User: The target is a Cro/CI family transcriptional regulator from Acidithiobacillus: MEPTPSLLLALQIAGSQRALAKLAGVSQPAVHKWVKGLSSPGLKASVQIERATNGAVRCSDLRPDIFGPPDTTPGTGPIKPSQLPLHRRNHDHE

The starting antibody Fv, numbered sequentially along each chain: VH: EVQLVQSGAEVKKPGASVKVSCKASGYTFTDKDMYWVRQAPGQGLEWIGEIDPGKGETNFNEKFKSRATLTVDTSTSTAYLELSSLRSEDTAVYYCARAGLQYYWGQGTLVTVSS VL: DIQMTQSPSSLSASVGDRVTITCKASQNIYNLLAWFQQKPGKAPKGLIRSANILLSGVPSRFSGSGSGTDFTLTISSLQPEDFATYYCQQHFDVPYTFGQGTKVEIK

The two are predicted to dock like this:
């Protein structure tokens, strides 16, 4: 299975599998499975990815089965990162 | 402004150890991994390993794993590379670099290993 | 280990030329490739991360493209300050290996 475009965008923003794992609060092997298309991010990981990417990757893009269909209407995007629990480390957003 | 300032050049004999420091400023030290890279004279770049300053976790190029130690001192925002059992082929410039989003490199530390 | 192979090893070019440097990975690294510039006696400087993301302060004449195993750094109009050695590096799996370098010299 191919990884989704949204997951690949998250990977691109993070810069490595290890970096994506840290911002999503999961192990690197979990990310590796996502990248290989063997599994998908869970609820918490999807929210953390949205927050860490400042909404560039939305949790609804990663898991439409949990968060509903991806939002295509401007101004009605997924829950903003400021509305969710933050990862304890600072966001990586250089 | 992010800066990585490394310790000065070292001259060592074969079999000795060297410890290179890298003092970071301009960002929260524990938020970003630190890479170590070396470059032998006239040669390309070689990745040695990385350390997570917040957790102390490390990953190494297997080539160096038995001889390299990466540590940090979070109170001084300083990362350290220690390389033991030095050989003449370890003569190189050693760089620290902030990992992930690769913007910043230290100025380099020349380590010369000669009899 | 993932091997990174750059082509060409060196090239000569004139100011204003379009320069293309390629980097090939021995396995799929998706989009996790960075490009660096290094001038003699200096530390490397980041140019591109994650295949095509231009780093802050890097002139727009630099661009990156590619995914999977085949990647390209392009300098659209070479400037005098661009004569340097260029390295690619993969960020997919440790060790994060570099290509052997491409030296761009003035003709």
């Amino acid at each position: 299975m191919e990884p989704t475009p949204s997951l690949l965008l998250a990977l691109q923003i993070a810069g490595s599998q290890r970096a994506l794992a840290k911002l999503a609060g999961v192990s690197q092997p979990a990310v590796h499975k996502w990248v290989k298309g063997l599994s998908s991010p869970g609820l918490k990981a999807s929210v953390q990815i949205e927050r860490a990417t400042n909404g560039a990757v939305r949790c609804s893009d990663l898991r439409p089965d949990i968060f509903g269909p991806p939002d295509t209407t401007p101004g009605t995007g997924p829950i903003k990162p400021s509305q969710l629990p933050l990862h304890r480390r600072n966001h990586d957003h250089e | 402004e992010v800066q990585l300032v490394q310790s000065g050049a070292e001259v060592k004999k074969p079999g000795a150890s060297v410890k290179v420091s890298c003092k970071a400023s301009g960002y929260t030290f524990t938020d970003k991994d630190m890479y170590w890279v070396r470059q032998a004279p006239g040669q390309g770049l070689e990745w040695i390993g990385e350390i997570d300053p917040g957790k102390g976790e490390t990953n190494f190029n297997e080539k160096f794993k038995s001889r390299a130690t990466l540590t940090v001192d979070t109170s001084t925002s300083t990362a350290y590379l220690e390389l033991s059992s030095l050989r003449s082929e370890d003569t190189a410039v050693y760089y620290c670099a902030r990992a992930g989003l690769q913007y910043y490199w230290g100025q380099g530390t020349l380590v010369t290993v000669s009899s | 280990d993932i091997q990174m192979t750059q082509s060409p090893s060196s090239l000569s070019a004139s100011v204003g030329d379009r320069v293309t440097i390629t980097c090939k990975a021995s396995q799929n690294i998706y989009n996790l490739l960075a490009w660096f510039q290094q001038k003699p006696g200096k530390a490397p400087k980041g140019l591109i991360r994650s295949a095509n993301i231009l780093l802050s302060g890097v002139p727009s004449r630099f661009s990156g493209s590619g995914s999977g195993t085949d990647f390209t750094l392009t300098i659209s109009s070479l400037q005098p300050e661009d004569f340097a050695t260029y390295y690619c590096q993969q960020h997919f799996d440790v060790p994060y290996t570099f290509g052997q370098g491409t030296k761009v010299e003035i003709k």

All structures and binding outcomes here are computed predictions, not measurements.

Does heavy Asn59→Trp + light Asp93→Leu weaken or strengthen binding?

Reply: It strengthens predicted binding, and this variant becomes the current lead. Heavy Asn59 only grazes target Arg18, whereas Trp packs against it, plausibly because a broad aromatic ring suits arginine's flat, charged end. Light 93 trades a faint contact with target Gln28 for equally faint ones with Gln17 and His32. Heavy Glu57 loses its salt bridge to target Arg18.

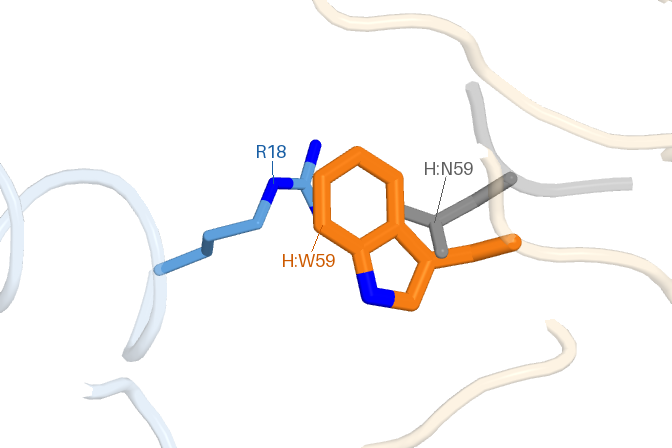
Heavy Asn59→Trp beside target Arg18, with the old side chain gray, the new one orange and the target blue. Dashes in these pictures mark polar contacts in a single prediction; a bond that most other predictions lack is treated as absent in the text.

User: Is binding preserved, improved or reduced following heavy Lys32→Tyr + heavy Trp59→Asn?

Reply: Greatly reduced, the model predicts. In the current lead, heavy Lys32 lies against target His91 and hydrogen-bonds to its backbone, while heavy Trp59 covers target Arg18. The variant cannot be placed reliably, so its contacts are unknown.

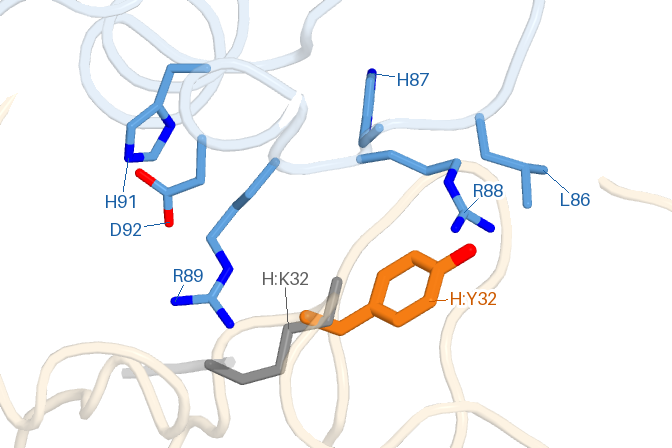
Heavy Lys32→Tyr with target Arg88, His91 and Asp92.

User: Say we engineer in heavy Trp59→Gln + heavy Leu101→Ile. Gain, loss or no real change?

Reply: A large predicted loss, with no dependable structure. Heavy Leu101 only brushes target Ile13, so heavy Trp59 on target Arg18 has more to lose. Both steps that remove the tryptophan fare badly, suggesting that it matters, though neither isolates it.

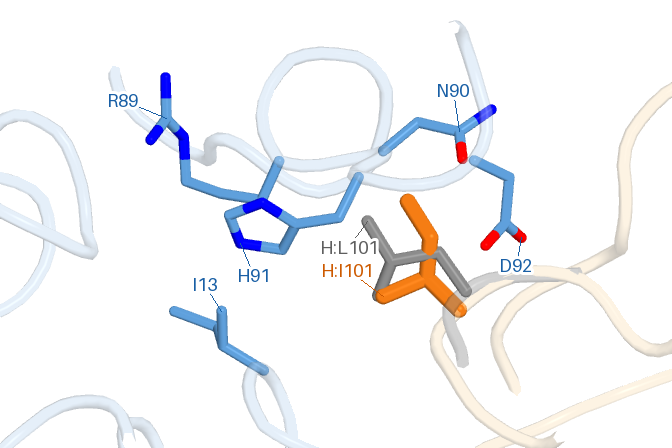
Heavy Leu101→Ile overlaid on the earlier design's pose, near target Ile13 and Asp92.

User: Would ordering light Ser50→Asp + light His91→Leu give me a better binder?

Reply: No, a much worse one is expected, and its placement is uncertain. Light Ser50 nestles against target Gln12, with hydrogen bonds involving both backbones, while light His91 skims target Gly15, Ser16 and Gln17. A carboxylate may fit poorly so near the target backbone, but either substitution could be responsible.

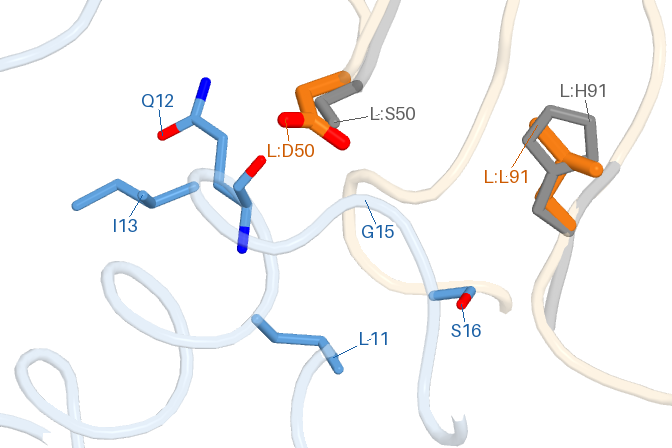
Light Ser50→Asp + light His91→Leu overlaid on the earlier design's pose, near target Gln12, Gly15 and Ser16.

User: Does light Val94→Tyr make this a weaker binder?

Reply: No, a stronger one by prediction, and the substitution is kept. Valine has no stable target contact, while the longer tyrosine just reaches target Arg18 and Gln28. Heavy Asp52 replaces heavy Glu50 as a salt-bridge partner of that arginine, and heavy Asp31 gains a backbone hydrogen bond to target Lys22, so the benefit may be partly indirect.

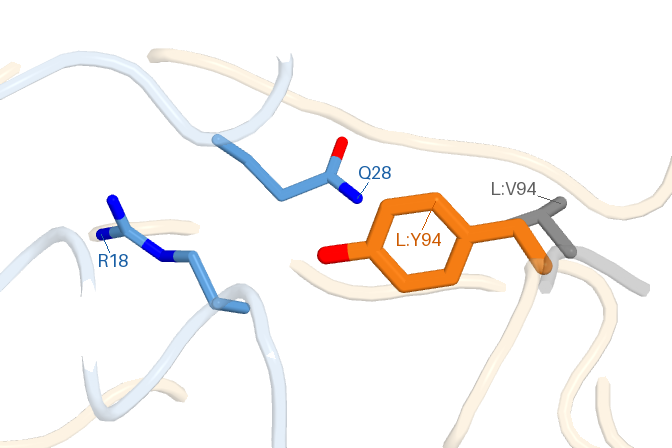
Light Val94→Tyr with target Arg18 and Gln28.

User: Does the heavy Asp31→Glu + heavy Leu101→Phe + light Asn31→Ala variant weaken or strengthen the association?

Reply: It strengthens the modelled association, and all three carry forward. Heavy Leu101, by now resting on target Asn90, gives way to a Phe that packs against target Pro85 and hydrogen-bonds through its backbone to target Asp92. Heavy 31 keeps its bond to target Lys22, and light 31 stays against target Gln12. Light Arg49 and Ile53 lose contacts with that glutamine, and light Tyr30 leaves target Pro3. Of the substituted positions, heavy 101 changes its contacts most, but the credit cannot be divided.

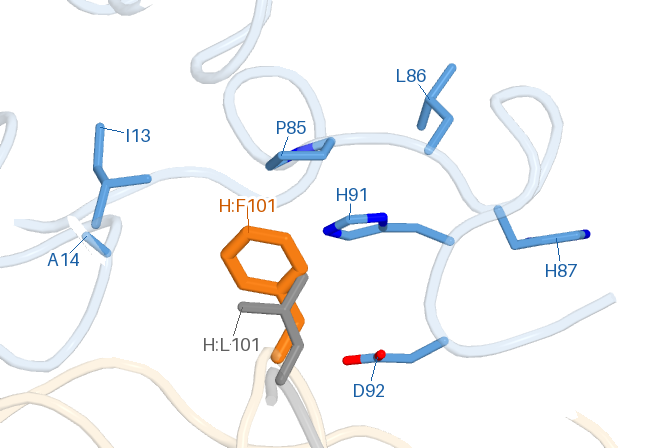
Heavy Leu101→Phe with target Ile13, Pro85 and Asp92.

User: Does light Arg49→Tyr + light Ser50→Asp + light Leu93→Phe weaken or strengthen binding?

Reply: It sharply weakens predicted binding, leaving no trustworthy pose. In the current lead, light Arg49 hydrogen-bonds to the backbone of target Ile13, light Ser50 holds target Gln12, and light Leu93 grazes target Gln17 and His32. Asp at light 50 is again a suspect, and again not alone.

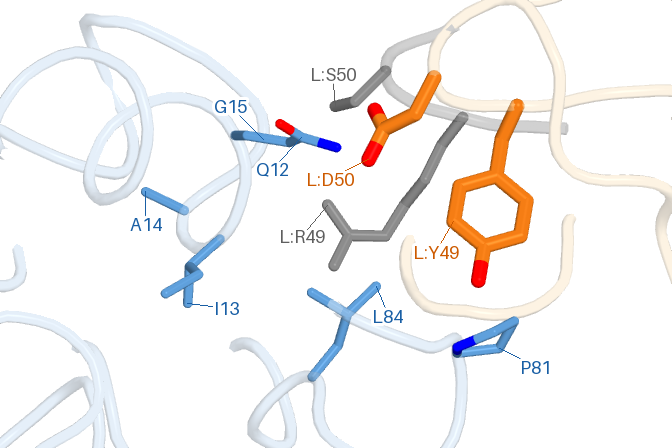
Light Arg49→Tyr + light Ser50→Asp with target Gln12, Ile13 and Ala14.

User: Is binding preserved, improved or reduced after heavy Arg98→Tyr + light Tyr96→Leu?

Reply: Predicted binding is much reduced. Heavy Arg98 forms a salt bridge with target Asp92 and light Tyr96 brushes target Ser16 and Arg18, but neither replacement keeps a steady contact. Heavy Phe101 also leaves target Pro85. Losing the charge pair is a likely cost, and new salt bridges to target Arg18 and Lys22 do not compensate.

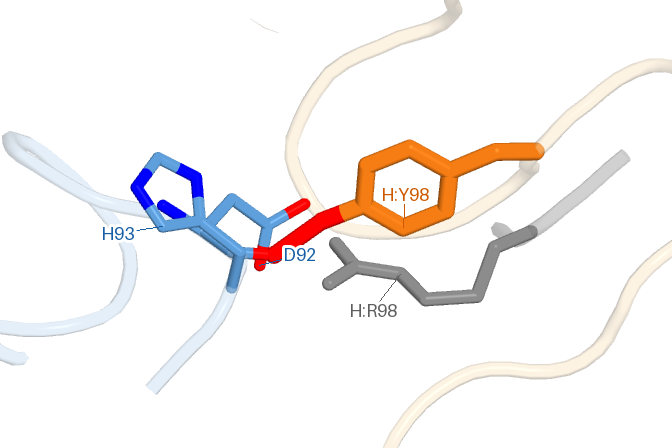
Heavy Arg98→Tyr with target Asp92 and His93.

User: Say we introduce light Arg49→Tyr + light Phe92→Gln + light Tyr96→Ser. Gain, loss or no real change?

Reply: A large computed loss. Light Phe92 packs against target Gln17 and Val35 and bonds to Gln17 through its backbone; glutamine offers only a hydrogen bond to Gln17. Light 96 loses its faint contacts. Light Tyr49 adds contacts with target Ala14 and Gly15, and light Tyr94 engages target Arg18, but the missing aromatic rings may outweigh these additions.

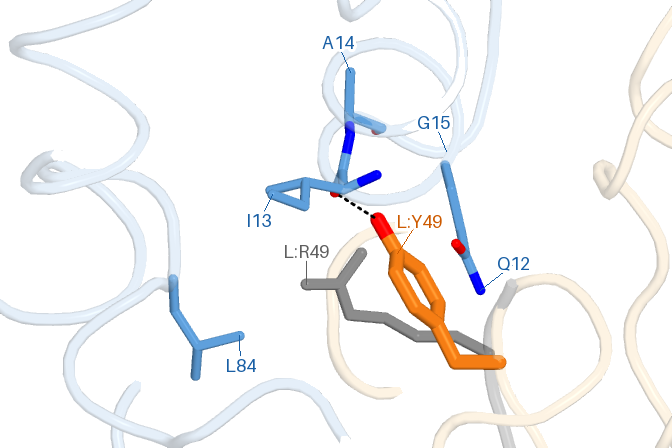
Light Arg49→Tyr with target Ile13, Ala14 and Gly15.

User: Would heavy Phe101→Ala + light Ser50→Gly + light Tyr96→Ala give me a better binder?

Reply: No, a worse one in the model, with a shifted pose. Heavy 101 lets go of target Pro85 and Asp92, light 50 retains only its backbone bond to target Gln12, and light 96 no longer brushes the target. All three side chains shrink, so lost packing is a reasonable explanation.

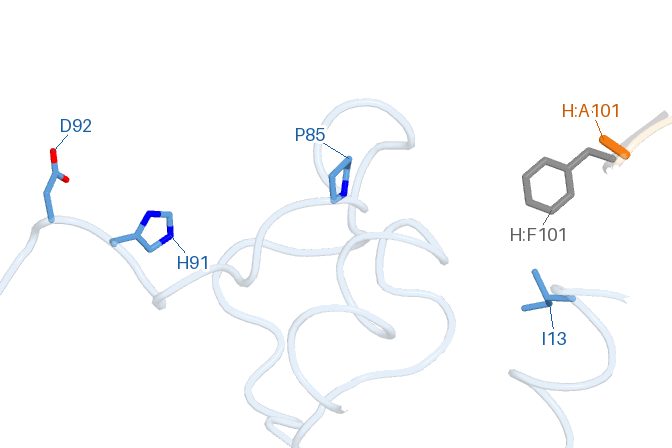
Heavy Phe101→Ala with target Ile13, Pro85 and Asp92.

User: Does light Leu32→Glu + light Ser50→Gly + light Ile53→Val make it a weaker binder?

Reply: Yes, far weaker by prediction, with no reliable placement. In the current lead, light Leu32 sits against target Leu11, Gly15 and Ser16, light Ser50 against target Gln12, and light Ile53 against target Ile79 and Leu84. Burying a charge in place of leucine could be costly, as could trimming the other two.

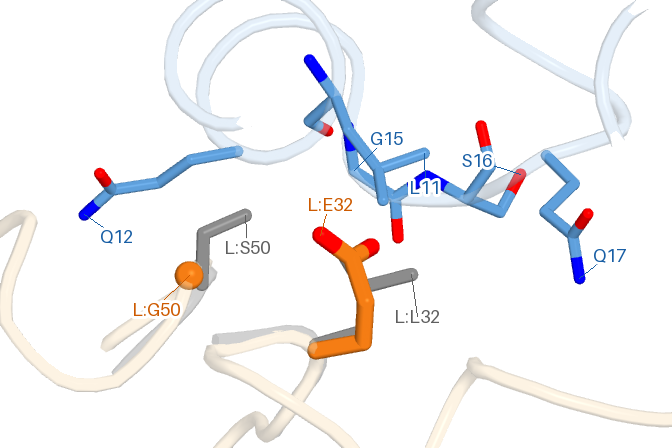
Light Leu32→Glu + light Ser50→Gly overlaid on the earlier design's pose, near target Leu11, Gln12 and Gly15.

User: Does the heavy Ala99→Phe + light His91→Leu variant weaken or strengthen the association?

Reply: It strengthens the predicted association and becomes the current lead. The contacts do not readily explain why: heavy 99 has no steady target contact either way, and light 91 still skims target Gly15, Ser16 and Gln17. Elsewhere, heavy Asp52 exchanges packing against target Arg18 for a salt bridge to Lys22. Since light Leu91 is acceptable here, light Asp50 looks the likelier problem in their earlier pairing.

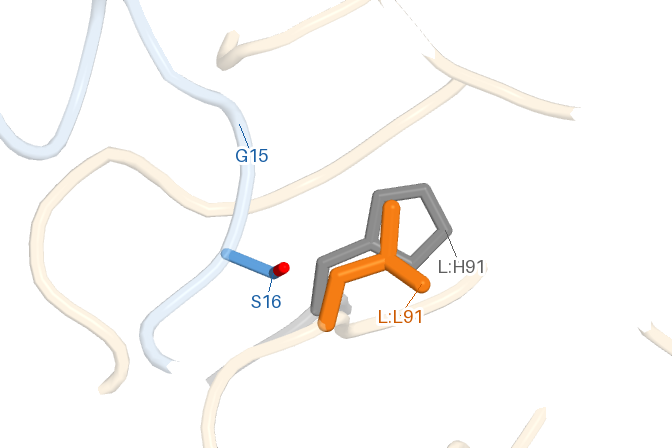
Light His91→Leu with target Gly15 and Ser16.

User: Does heavy Glu31→Asp + light Ser56→Asp weaken or strengthen binding?

Reply: Neither; predicted binding is about steady, and the current lead stays. Heavy 31 loses its backbone hydrogen bond to target Lys22, but heavy Thr30 picks one up, perhaps compensating. Light 56, previously without a stable contact, just reaches target His87.

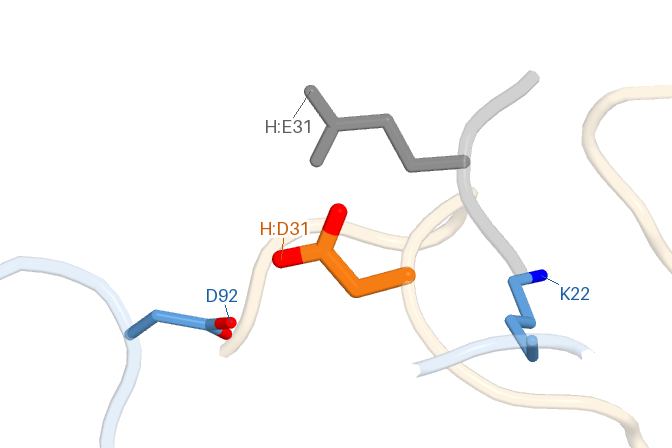
Heavy Glu31→Asp with target Lys22 and Asp92.

User: Is binding preserved, improved or reduced following heavy Phe101→Asp + light Leu91→His?

Reply: Reduced, according to the model. In the current lead, heavy Phe101 packs against target Ile13 and Asp92 and bonds to the latter through its backbone. Aspartate loses all this, plausibly because it suits neither a hydrophobic neighbour nor another acid. Light His91 engages target Gly15 more closely and target Arg18 gains contacts, yet that reversion may also contribute to the decline.

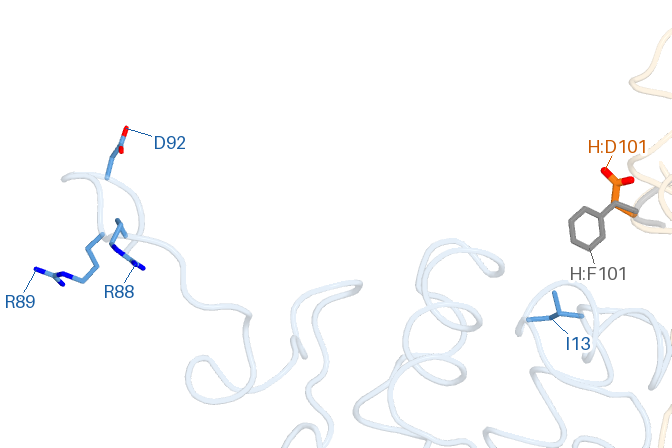
Heavy Phe101→Asp with target Ile13, Arg88 and Asp92.

User: Say we build in heavy Phe101→Tyr + light Ser50→Asn. Gain, loss or no real change?

Reply: A large predicted loss, without a credible pose. The substitutions add a hydroxyl to the ring beside target Ile13 and Asp92, and enlarge the side chain against target Gln12. Either could disturb a close fit.

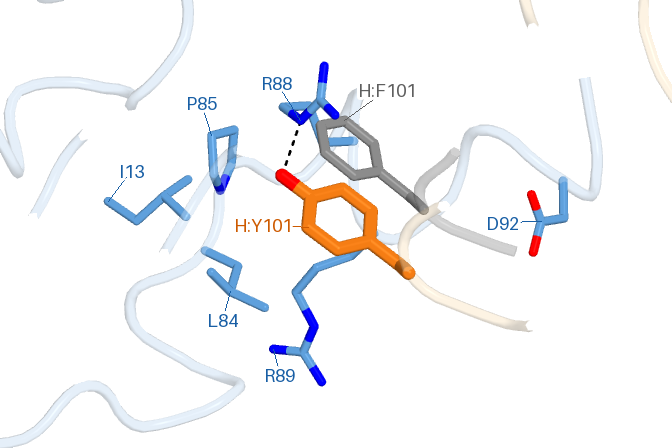
Heavy Phe101→Tyr with target Ile13, Pro85 and Asp92.

User: Would ordering heavy Glu31→Ser + light Leu54→Arg give me a better binder?

Reply: No, a roughly equivalent one is expected, so neither is kept. Heavy Ser31 only grazes target Lys22 and Asp92, and heavy Thr30 again takes over the backbone bond to that lysine. Light 54 makes no lasting target contact as either residue.

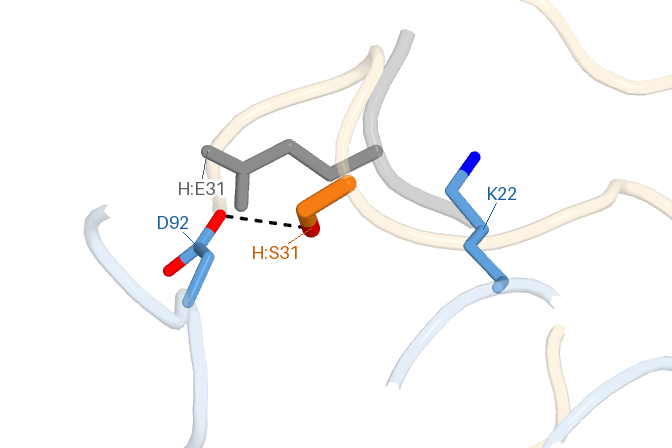
Heavy Glu31→Ser with target Lys22 and Asp92.

User: Does heavy Phe101→Met make this a weaker binder?

Reply: No, predicted binding is essentially unchanged, and Phe stays. Methionine preserves the packing against target Ile13 and Asp92 without the backbone hydrogen bond. This suggests that well-fitting hydrophobic bulk matters more here than that bond or an aromatic ring.

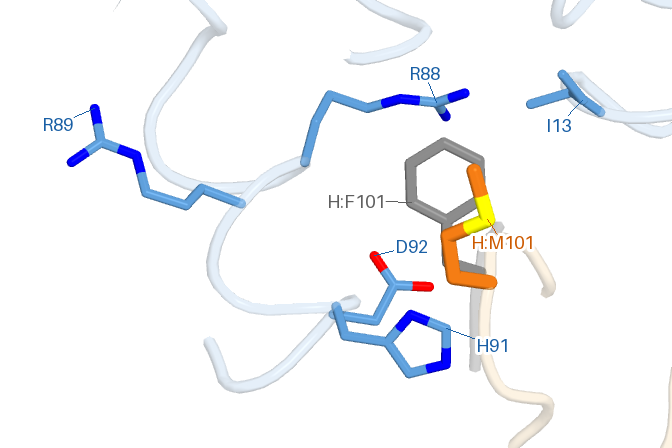
Heavy Phe101→Met with target Ile13, Arg88 and Asp92.

User: Which design comes out best, and what does this target want?

Reply: The best carries heavy Glu31, Trp59, Phe99 and Phe101 with light Ala31, Leu91, Leu93 and Tyr94, and is predicted to bind far better than the start, with a confidently modelled interface.

Its sequence: VH: EVQLVQSGAEVKKPGASVKVSCKASGYTFTEKDMYWVRQAPGQGLEWIGEIDPGKGETWFNEKFKSRATLTVDTSTSTAYLELSSLRSEDTAVYYCARFGFQYYWGQGTLVTVSS VL: DIQMTQSPSSLSASVGDRVTITCKASQNIYALLAWFQQKPGKAPKGLIRSANILLSGVPSRFSGSGSGTDFTLTISSLQPEDFATYYCQQLFLYPYTFGQGTKVEIK

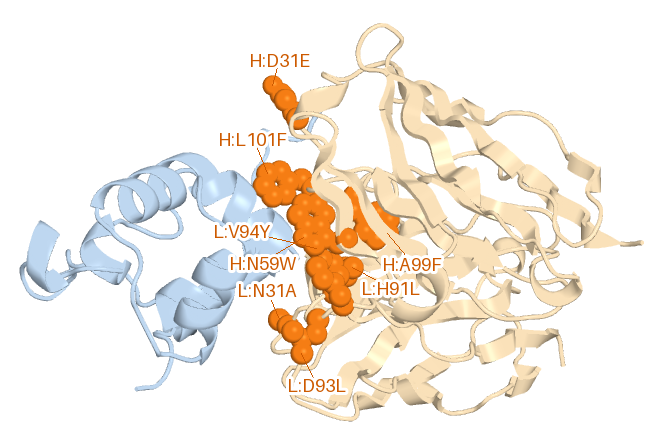
The final complex, with the target pale blue, the binder pale orange and side chains that differ from the start as orange spheres.

On the heavy chain, the predictions favor acidic Asp33 and Asp52 facing target Arg18 and Lys22, with Trp59 against the arginine. Basic heavy Lys32 and Arg98 pair with target Asp92, and a large hydrophobic residue at heavy 101, Phe or Met, meets target Ile13 and Asp92. Heavy 31 accepts Glu, Asp or Ser.

On the light chain, they favor small, polar Ser50 at target Gln12, supported by light Ala31 and Asn52, while light Arg49 bonds to the neighbouring target backbone. Hydrophobic light Leu32 covers target Leu11, Gly15 and Ser16, and aromatic light Tyr30 and Phe92 together cover target Leu8, Gln17 and Val35.

They disfavor variants that replace heavy Trp59 or Arg98, replace light Ser50, Phe92 or Tyr96, put an acid at light 32, or put Ala, Asp or Tyr at heavy 101. Each warning comes from combined substitutions, so individual blame remains an inference.